Mutations in a minibinder against a Sulfolobaceae PadR regulator

The binder covered a mostly helical surface of a PadR family transcriptional regulator from Sulfolobaceae, where aliphatic and aromatic side chains lay among several arginines, next to a loop near the N-terminus. Two helices of the 63-residue minibinder faced this surface. All structures and binding outcomes described here were computed, not measured.

Target sequence: MKGERMIILRGLLPVFVSFIIYKRGKRARAADIVKDLQCLYGKPIPKSLVFTTLKRLIRYGVVEKETDGNRTFYILNEDGEVFLIRHIEILKNLNVVIQKVIKEMENNG

Starting binder: GEKEKRKAILRVLAPIIRQFGIDYEQSVLDDKKSSEKDKKDARLLMEAFAELADDFLEIAANL

Structure prediction before any mutation:
């Protein structure tokens, strides 16, 4: 995958991982999260970034780790649903500001 | 040229994005009705936006 290199926006990983877990019924395995994230980005994503993001989400109390036999599942809890919705709303507001800045720079450039 | 314009846009946006996250967290901290959960969520959001700002600066540096 050498042609177009897409930079992984690390600052969006918390919301993207939360969204993926949410879409899978609020319960997902790490392998499924990696797969869906790669689909979203259109390129391979290092598993370590997914695990690092999951550790952050667990530390902040929005995701929980559950073991069922030999399988590990990541659960988006009620706090995590609130986080996801709030983050998306804030991203919508930020997008408006970003678009305004881009337009001003292009018009004045 | 076009590359320099894209670098400039990213460099202008990065501090705006970072400050946006800082201001959001501060608004939650200043709100007397905020729970500890609200403050933790706001901290996570602030950290994410700071990281996004760094992402933009990294992209600009590599153009």
């Amino acid at each position: 995958m050498k042609g177009e290199r897409m930079i992984i926006l690390r600052g969006l990983l918390p919301v993207f991982v939360s969204f993926i877990i949410y879409k899978r019924g609020k319960r997902a395995r790490a392998a499924d999260i990696v797969k869906d994230l790669q689909c979203l980005y259109g390129k391979p994503i290092p598993k370590s970034l997914v695990f690092t993001t999951l550790k952050r989400l667990i530390r902040y109390g929005v995701v929980e780790k559950e073991t069922d036999g030999n399988r590990t599942f990541y659960i988006l809890n009620e706090d995590g649903e609130v986080f996801l919705i709030r983050h998306i709303e804030i991203l919508k507001n930020l997008n408006v500001v970003i678009q305004k800045v881009i337009k001003e720079m292009e018009n004045n450039g | 040229g076009e590359k320099e314009k894209r670098k400039a846009i990213l460099r202008v946006l990065a501090p705006i994005i970072r400050q946006f996250g800082i201001d959001y967290e501060q608004s939650v901290l200043d709100d007397k009705k905020s729970s500890e959960k609200d403050k933790k969520d706001a901290r996570l959001l602030m950290e994410a936006f700071a990281e996004l700002a760094d992402d933009f600066l990294e992209i600009a540096a590599n153009l």

Each step mutated the baseline, the best binder up to that point, and was compared with it. Mutations were carried forward only where stated.

Step 1. Tyr24→Gly removed a helix 1 ring that rested on target Ile90. Predicted affinity was essentially unchanged. Glycine made no lasting contact, although binder Val12 reached target Val101 and binder Lys40 hydrogen-bonded to the backbone of target Arg59. The ring appeared dispensable.

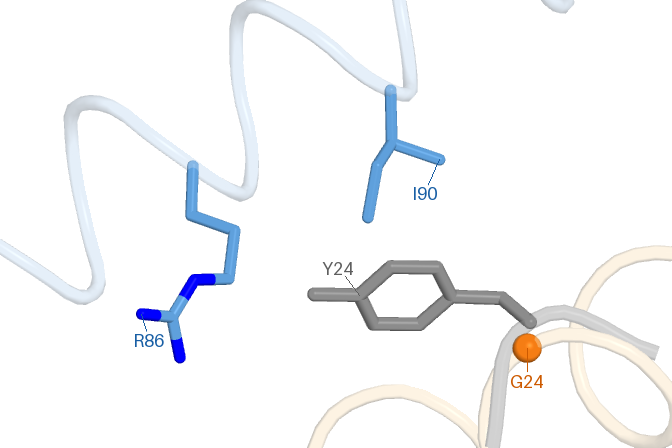
Tyr24→Gly near target Arg86 and Ile90, with the old side chain gray, the new one orange and target residues blue. Each close-up shows one of several predicted models, with close polar atoms joined by dashes; the discussion ignores those that don't recur across predictions.

Step 2. Leu45→Ile reshaped a helix 2 side chain lying against target His87 and Ile90. Predicted affinity increased greatly, and this became the baseline. Isoleucine kept both partners and added target Phe83, while binder Asp41 lost its salt bridge to target Arg86. Branching closer to the backbone probably fitted this partly aromatic patch better.

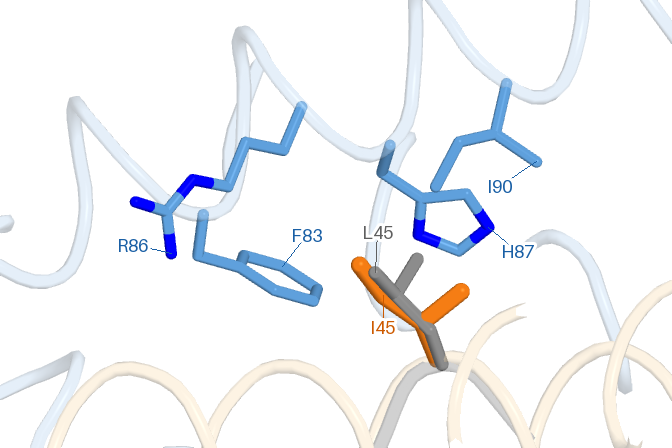
Leu45→Ile with target Phe83, Arg86, His87 and Ile90.

Step 3. Phe20→Gln replaced a helix 1 ring touching target Ile90, Asn93 and Leu94. The predicted effect was neutral. Glutamine still met Ile90 and Leu94, and its hydrogen bond to the Ile90 backbone may have offset the lost aromatic surface.

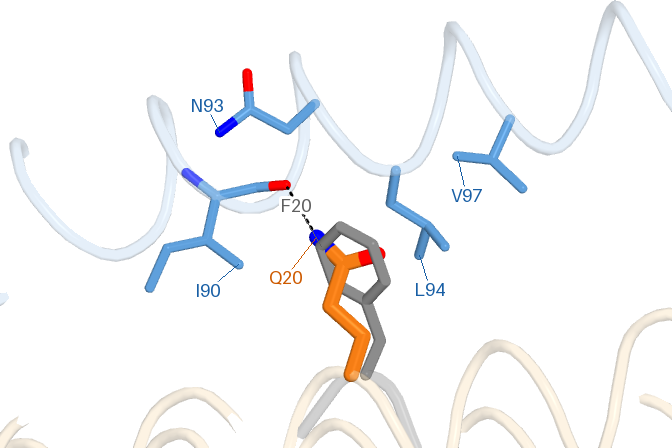
Phe20→Gln beside target Ile90, Asn93, Leu94 and Val97.

Step 4. Ile17→Leu altered a helix 1 residue in contact with target Leu94 and Ile98. The calculation strongly disfavored it. Leucine retained only Leu94, and binder Phe20 parted from target Asn93. Since hydrophobicity hardly differed, losing the β-branched shape was a plausible cause.

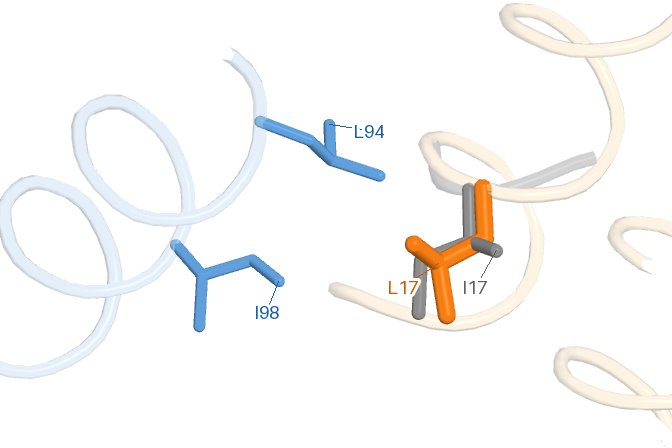
Ile17→Leu against target Leu94 and Ile98.

Step 5. Ala8→Asp put a charge on helix 1 where alanine only grazed target Met105. Predicted affinity held steady. Aspartate stayed just as peripheral, presumably leaving its charge in water.

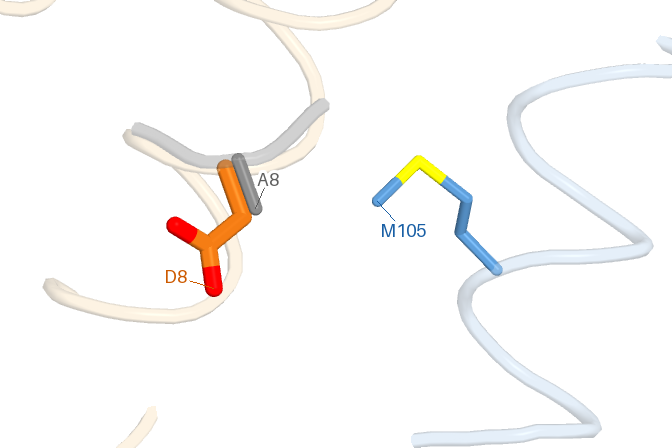
Ala8→Asp near target Met105.

Step 6. Ile45→Arg exchanged the side chain nestled against target Phe83, His87 and Ile90. This was predicted to weaken binding. Arginine kept those partners, reached target Arg86, and hydrogen-bonded to His87 and the Phe83 backbone. The cost of partly burying a positive charge beside another arginine may have outweighed these additions.

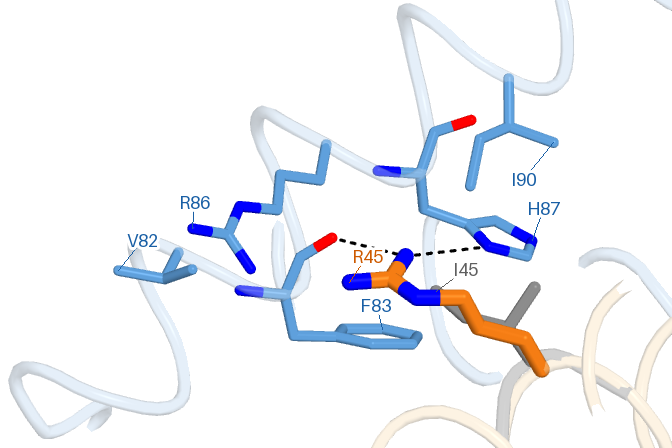
Ile45→Arg among target Phe83, Arg86, His87 and Ile90.

Step 7. Asp41→Ile replaced a helix 2 carboxylate that leaned on target Phe83. The predicted effect was positive, and the mutation joined the baseline. Isoleucine contacted target Asp79, Val82 and Phe83. With the aspartate's salt bridge already gone, a nonpolar side chain likely suited the valine and phenylalanine better.

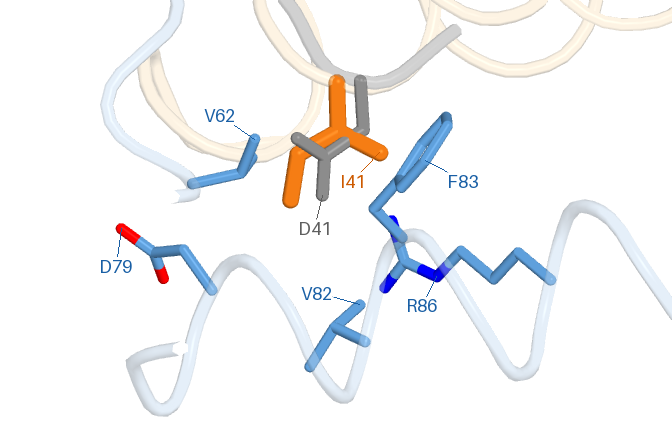
Asp41→Ile with target Asp79, Val82, Phe83 and Arg86.

Step 8. Ile9→Leu on helix 1 came with Arg43→Lys and Asp54→Ser on helix 2. Ile9 had touched target Met105 and Arg43 target Tyr60, while Asp54 had no regular partner. Together they left predicted affinity about level. Leu9 added target Ile102, Lys43 stayed on Tyr60, and Ser54 remained free, consistent with conservative or exposed substitutions.

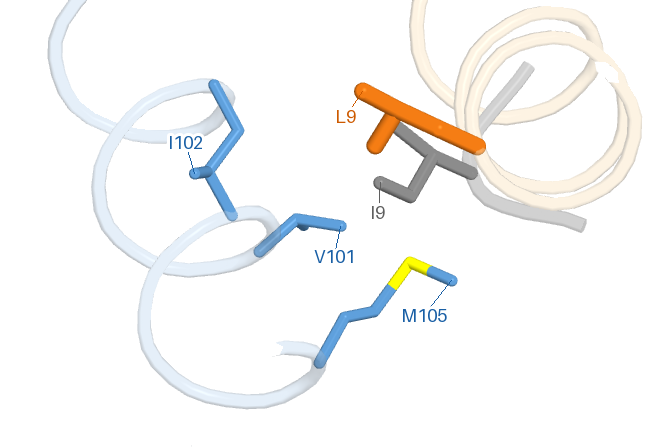
Ile9→Leu beside target Val101, Ile102 and Met105.

Step 9. Arg43→Lys, Leu44→Phe and Phe49→Leu were combined on helix 2. Arg43 had met target Tyr60; Leu44, target Arg56, Tyr60 and Phe83; and Phe49, target His87, Ile90, Leu91 and Leu94. The calculation showed no clear preference. Phe44 extended to target Pro14 and Leu57, Leu49 kept only His87, and Lys43 merely brushed Tyr60. The effects may have cancelled or each been small.

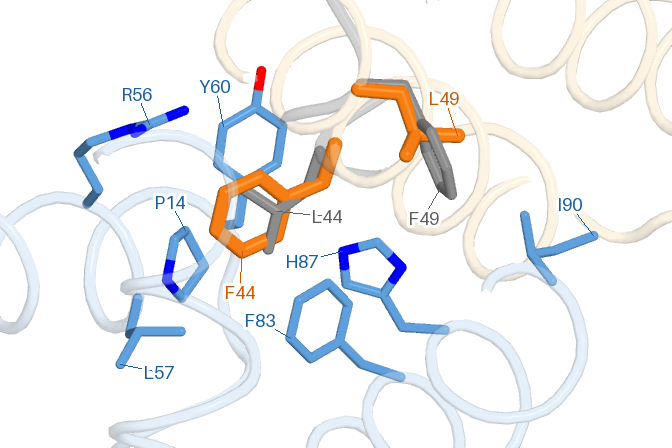
Leu44→Phe and Phe49→Leu with target Pro14, Leu57, Tyr60, Phe83 and His87.

Step 10. Ala48→His enlarged a helix 2 residue that skimmed target Gly11, Pro14, Arg56 and His87. Predicted binding was much the same. Histidine lay against target Pro14, Tyr60, Phe83 and His87, hydrogen-bonding to Tyr60 and His87. Binder Lys40 and Arg43 lost contact with Tyr60, however, perhaps balancing the gain.

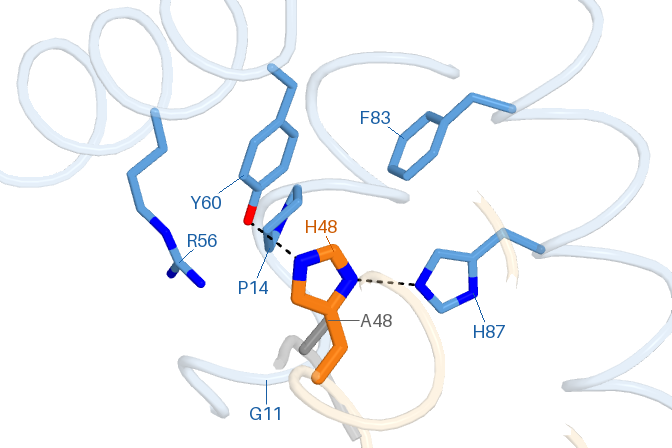
Ala48→His among target Pro14, Tyr60, Phe83 and His87.

Step 11. Lys5→Arg changed a residue early in helix 1 that touched the target's terminal Gly109. No appreciable effect was predicted. Arginine had only glancing contact with target Met105 and Glu106, suggesting that this edge position contributed little.

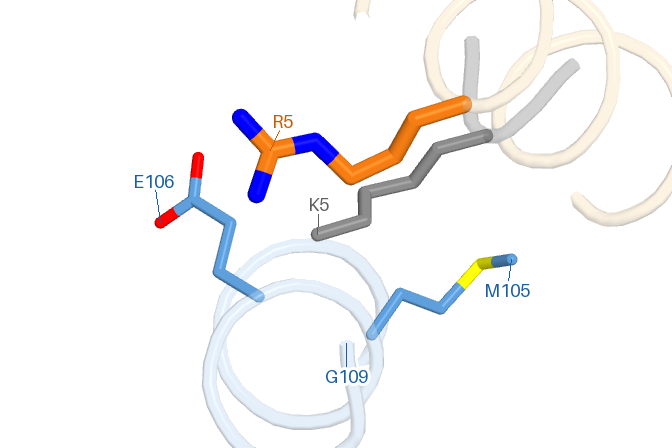
Lys5→Arg near target Met105, Glu106 and Gly109.

Step 12. Ala48→Ser added a hydroxyl where alanine sat loosely by target Gly11, Pro14, Arg56 and His87. It was neither favored nor disfavored by the calculation. Serine kept the same faint contacts and was probably too short to engage further.

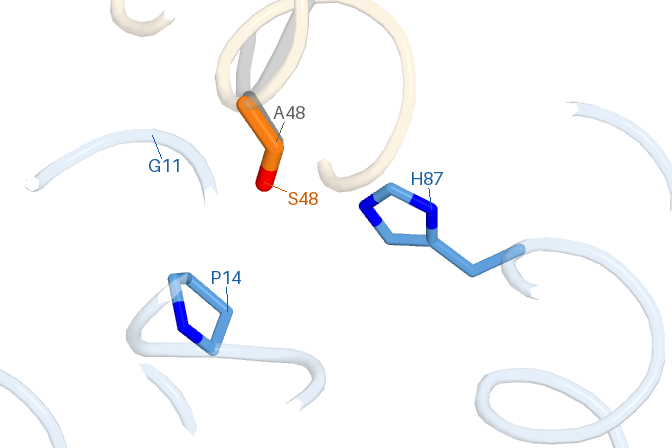
Ala48→Ser near target Gly11, Pro14 and His87.

Step 13. Leu13→Ile, Ile17→Thr and Tyr24→His were made together on helix 1. Leu13 had rested on target Ile98 and Val101, Ile17 on target Leu94, and Tyr24 on target Ile90. The set was predicted to strengthen binding and entered the baseline. Each new residue kept those partners, while binder Ile9, Val12 and Phe20 gained target Ile102, Val101 and Ile90, respectively. The helix may have settled more snugly, though no single mutation could be credited. Threonine, unlike the leucine of step 4, preserved β-branching at position 17.

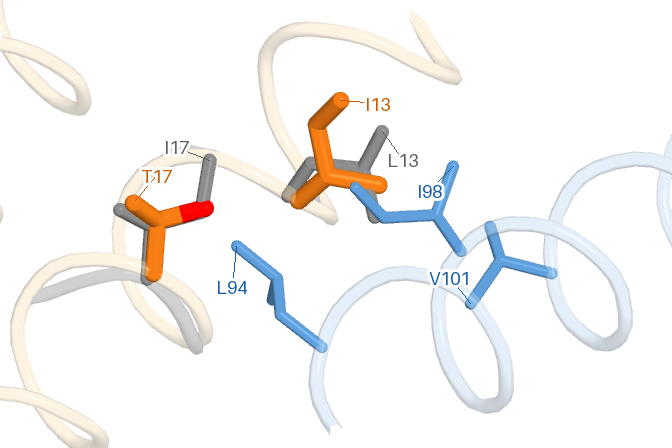
Leu13→Ile and Ile17→Thr against target Leu94, Ile98 and Val101.

Step 14. Lys37→Arg swapped the helix 2 residue salt-bridged to target Asp79. Predicted affinity scarcely moved. Arginine formed the same bridge, so either cation seemed adequate.

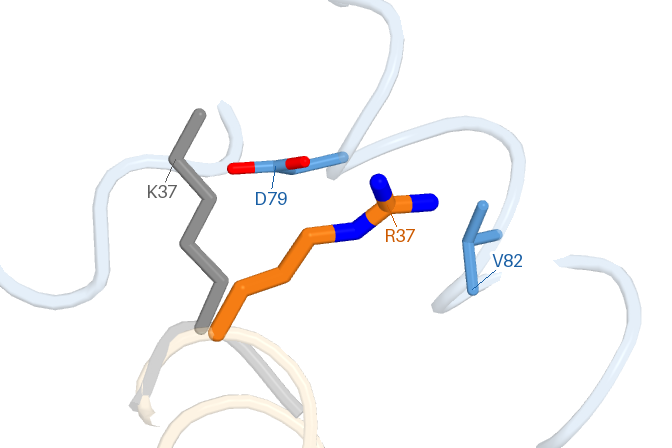
Lys37→Arg beside target Asp79 and Val82.

Step 15. Glu51→Asp shortened the helix 2 acid paired with target Arg56. The predicted effect was negligible. Binder Ile9 lost target Ile102, but the salt bridge survived, apparently tolerating the shorter reach.

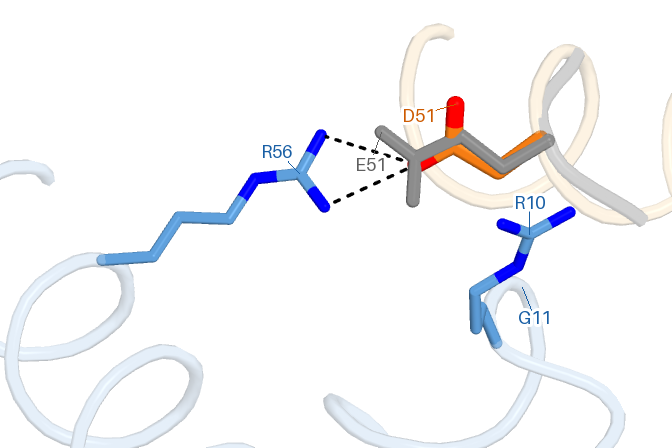
Glu51→Asp with target Arg10, Gly11 and Arg56.

Step 16. Phe49→Leu, now alone, removed the ring spanning target His87, Ile90, Leu91 and Leu94. Predicted affinity remained near the baseline. Leucine held only His87, and binder Ile9 slipped off target Ile102. The contacts did not explain why these losses were tolerated.

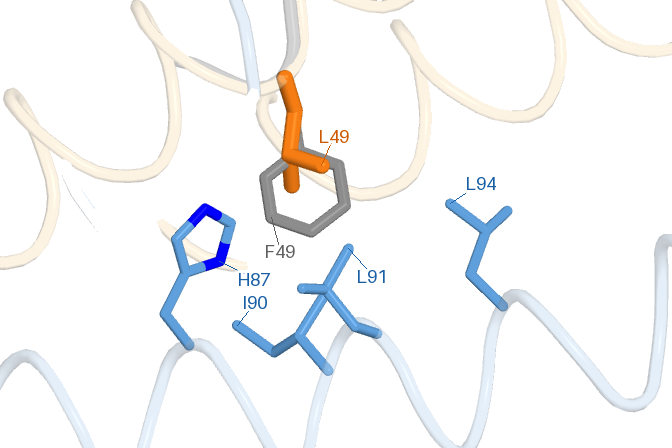
Phe49→Leu with target His87, Ile90, Leu91 and Leu94.

The best design was that of step 13, carrying Leu13→Ile, Ile17→Thr, Tyr24→His, Asp41→Ile and Leu45→Ile. Its predicted affinity was far above that of the start, and its interface was modelled with confidence.

Final binder: GEKEKRKAILRVIAPITRQFGIDHEQSVLDDKKSSEKDKKIARLIMEAFAELADDFLEIAANL

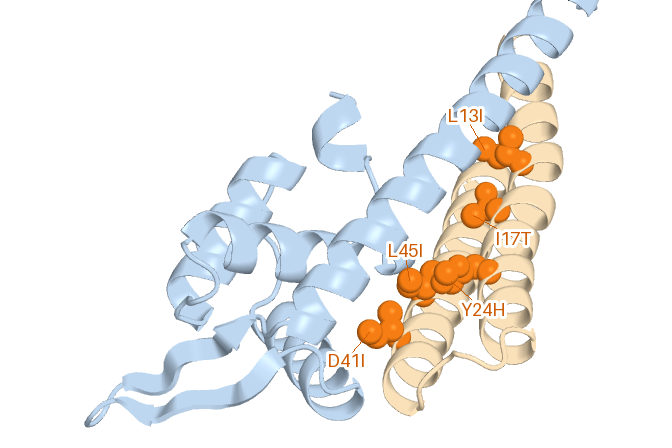
The final complex, with the target pale blue, the binder pale orange and side chains that differ from the start as orange spheres.

Against this target, the predictions most clearly favored isoleucine at binder positions 41 and 45, covering the patch around target Phe83. Along helix 1, they favored a largely nonpolar face at positions 9, 12, 13, 16, 17 and 20, following the target helix from Ile90 to Met105. Position 17 appeared to prefer a β-branched side chain, and the benefit of binder Ile13, Thr17 and His24 was seen only as a set.

Around this core, the favored design paired binder Lys37 with target Asp79, binder Asp38 with target Arg86, and binder Glu47 and Glu51 with target Arg56. Binder Leu44 covered target Tyr60, while binder Leu52, Asp55 and Ile59 lay along the target's N-terminal segment. Charge-preserving swaps at binder positions 37 and 51 were tolerated, as were the single mutations at 5, 8, 20, 24, 48 and 49. The predictions argued against arginine at 45 and leucine at 17 or 45, and additional contacts alone did not reliably raise predicted affinity.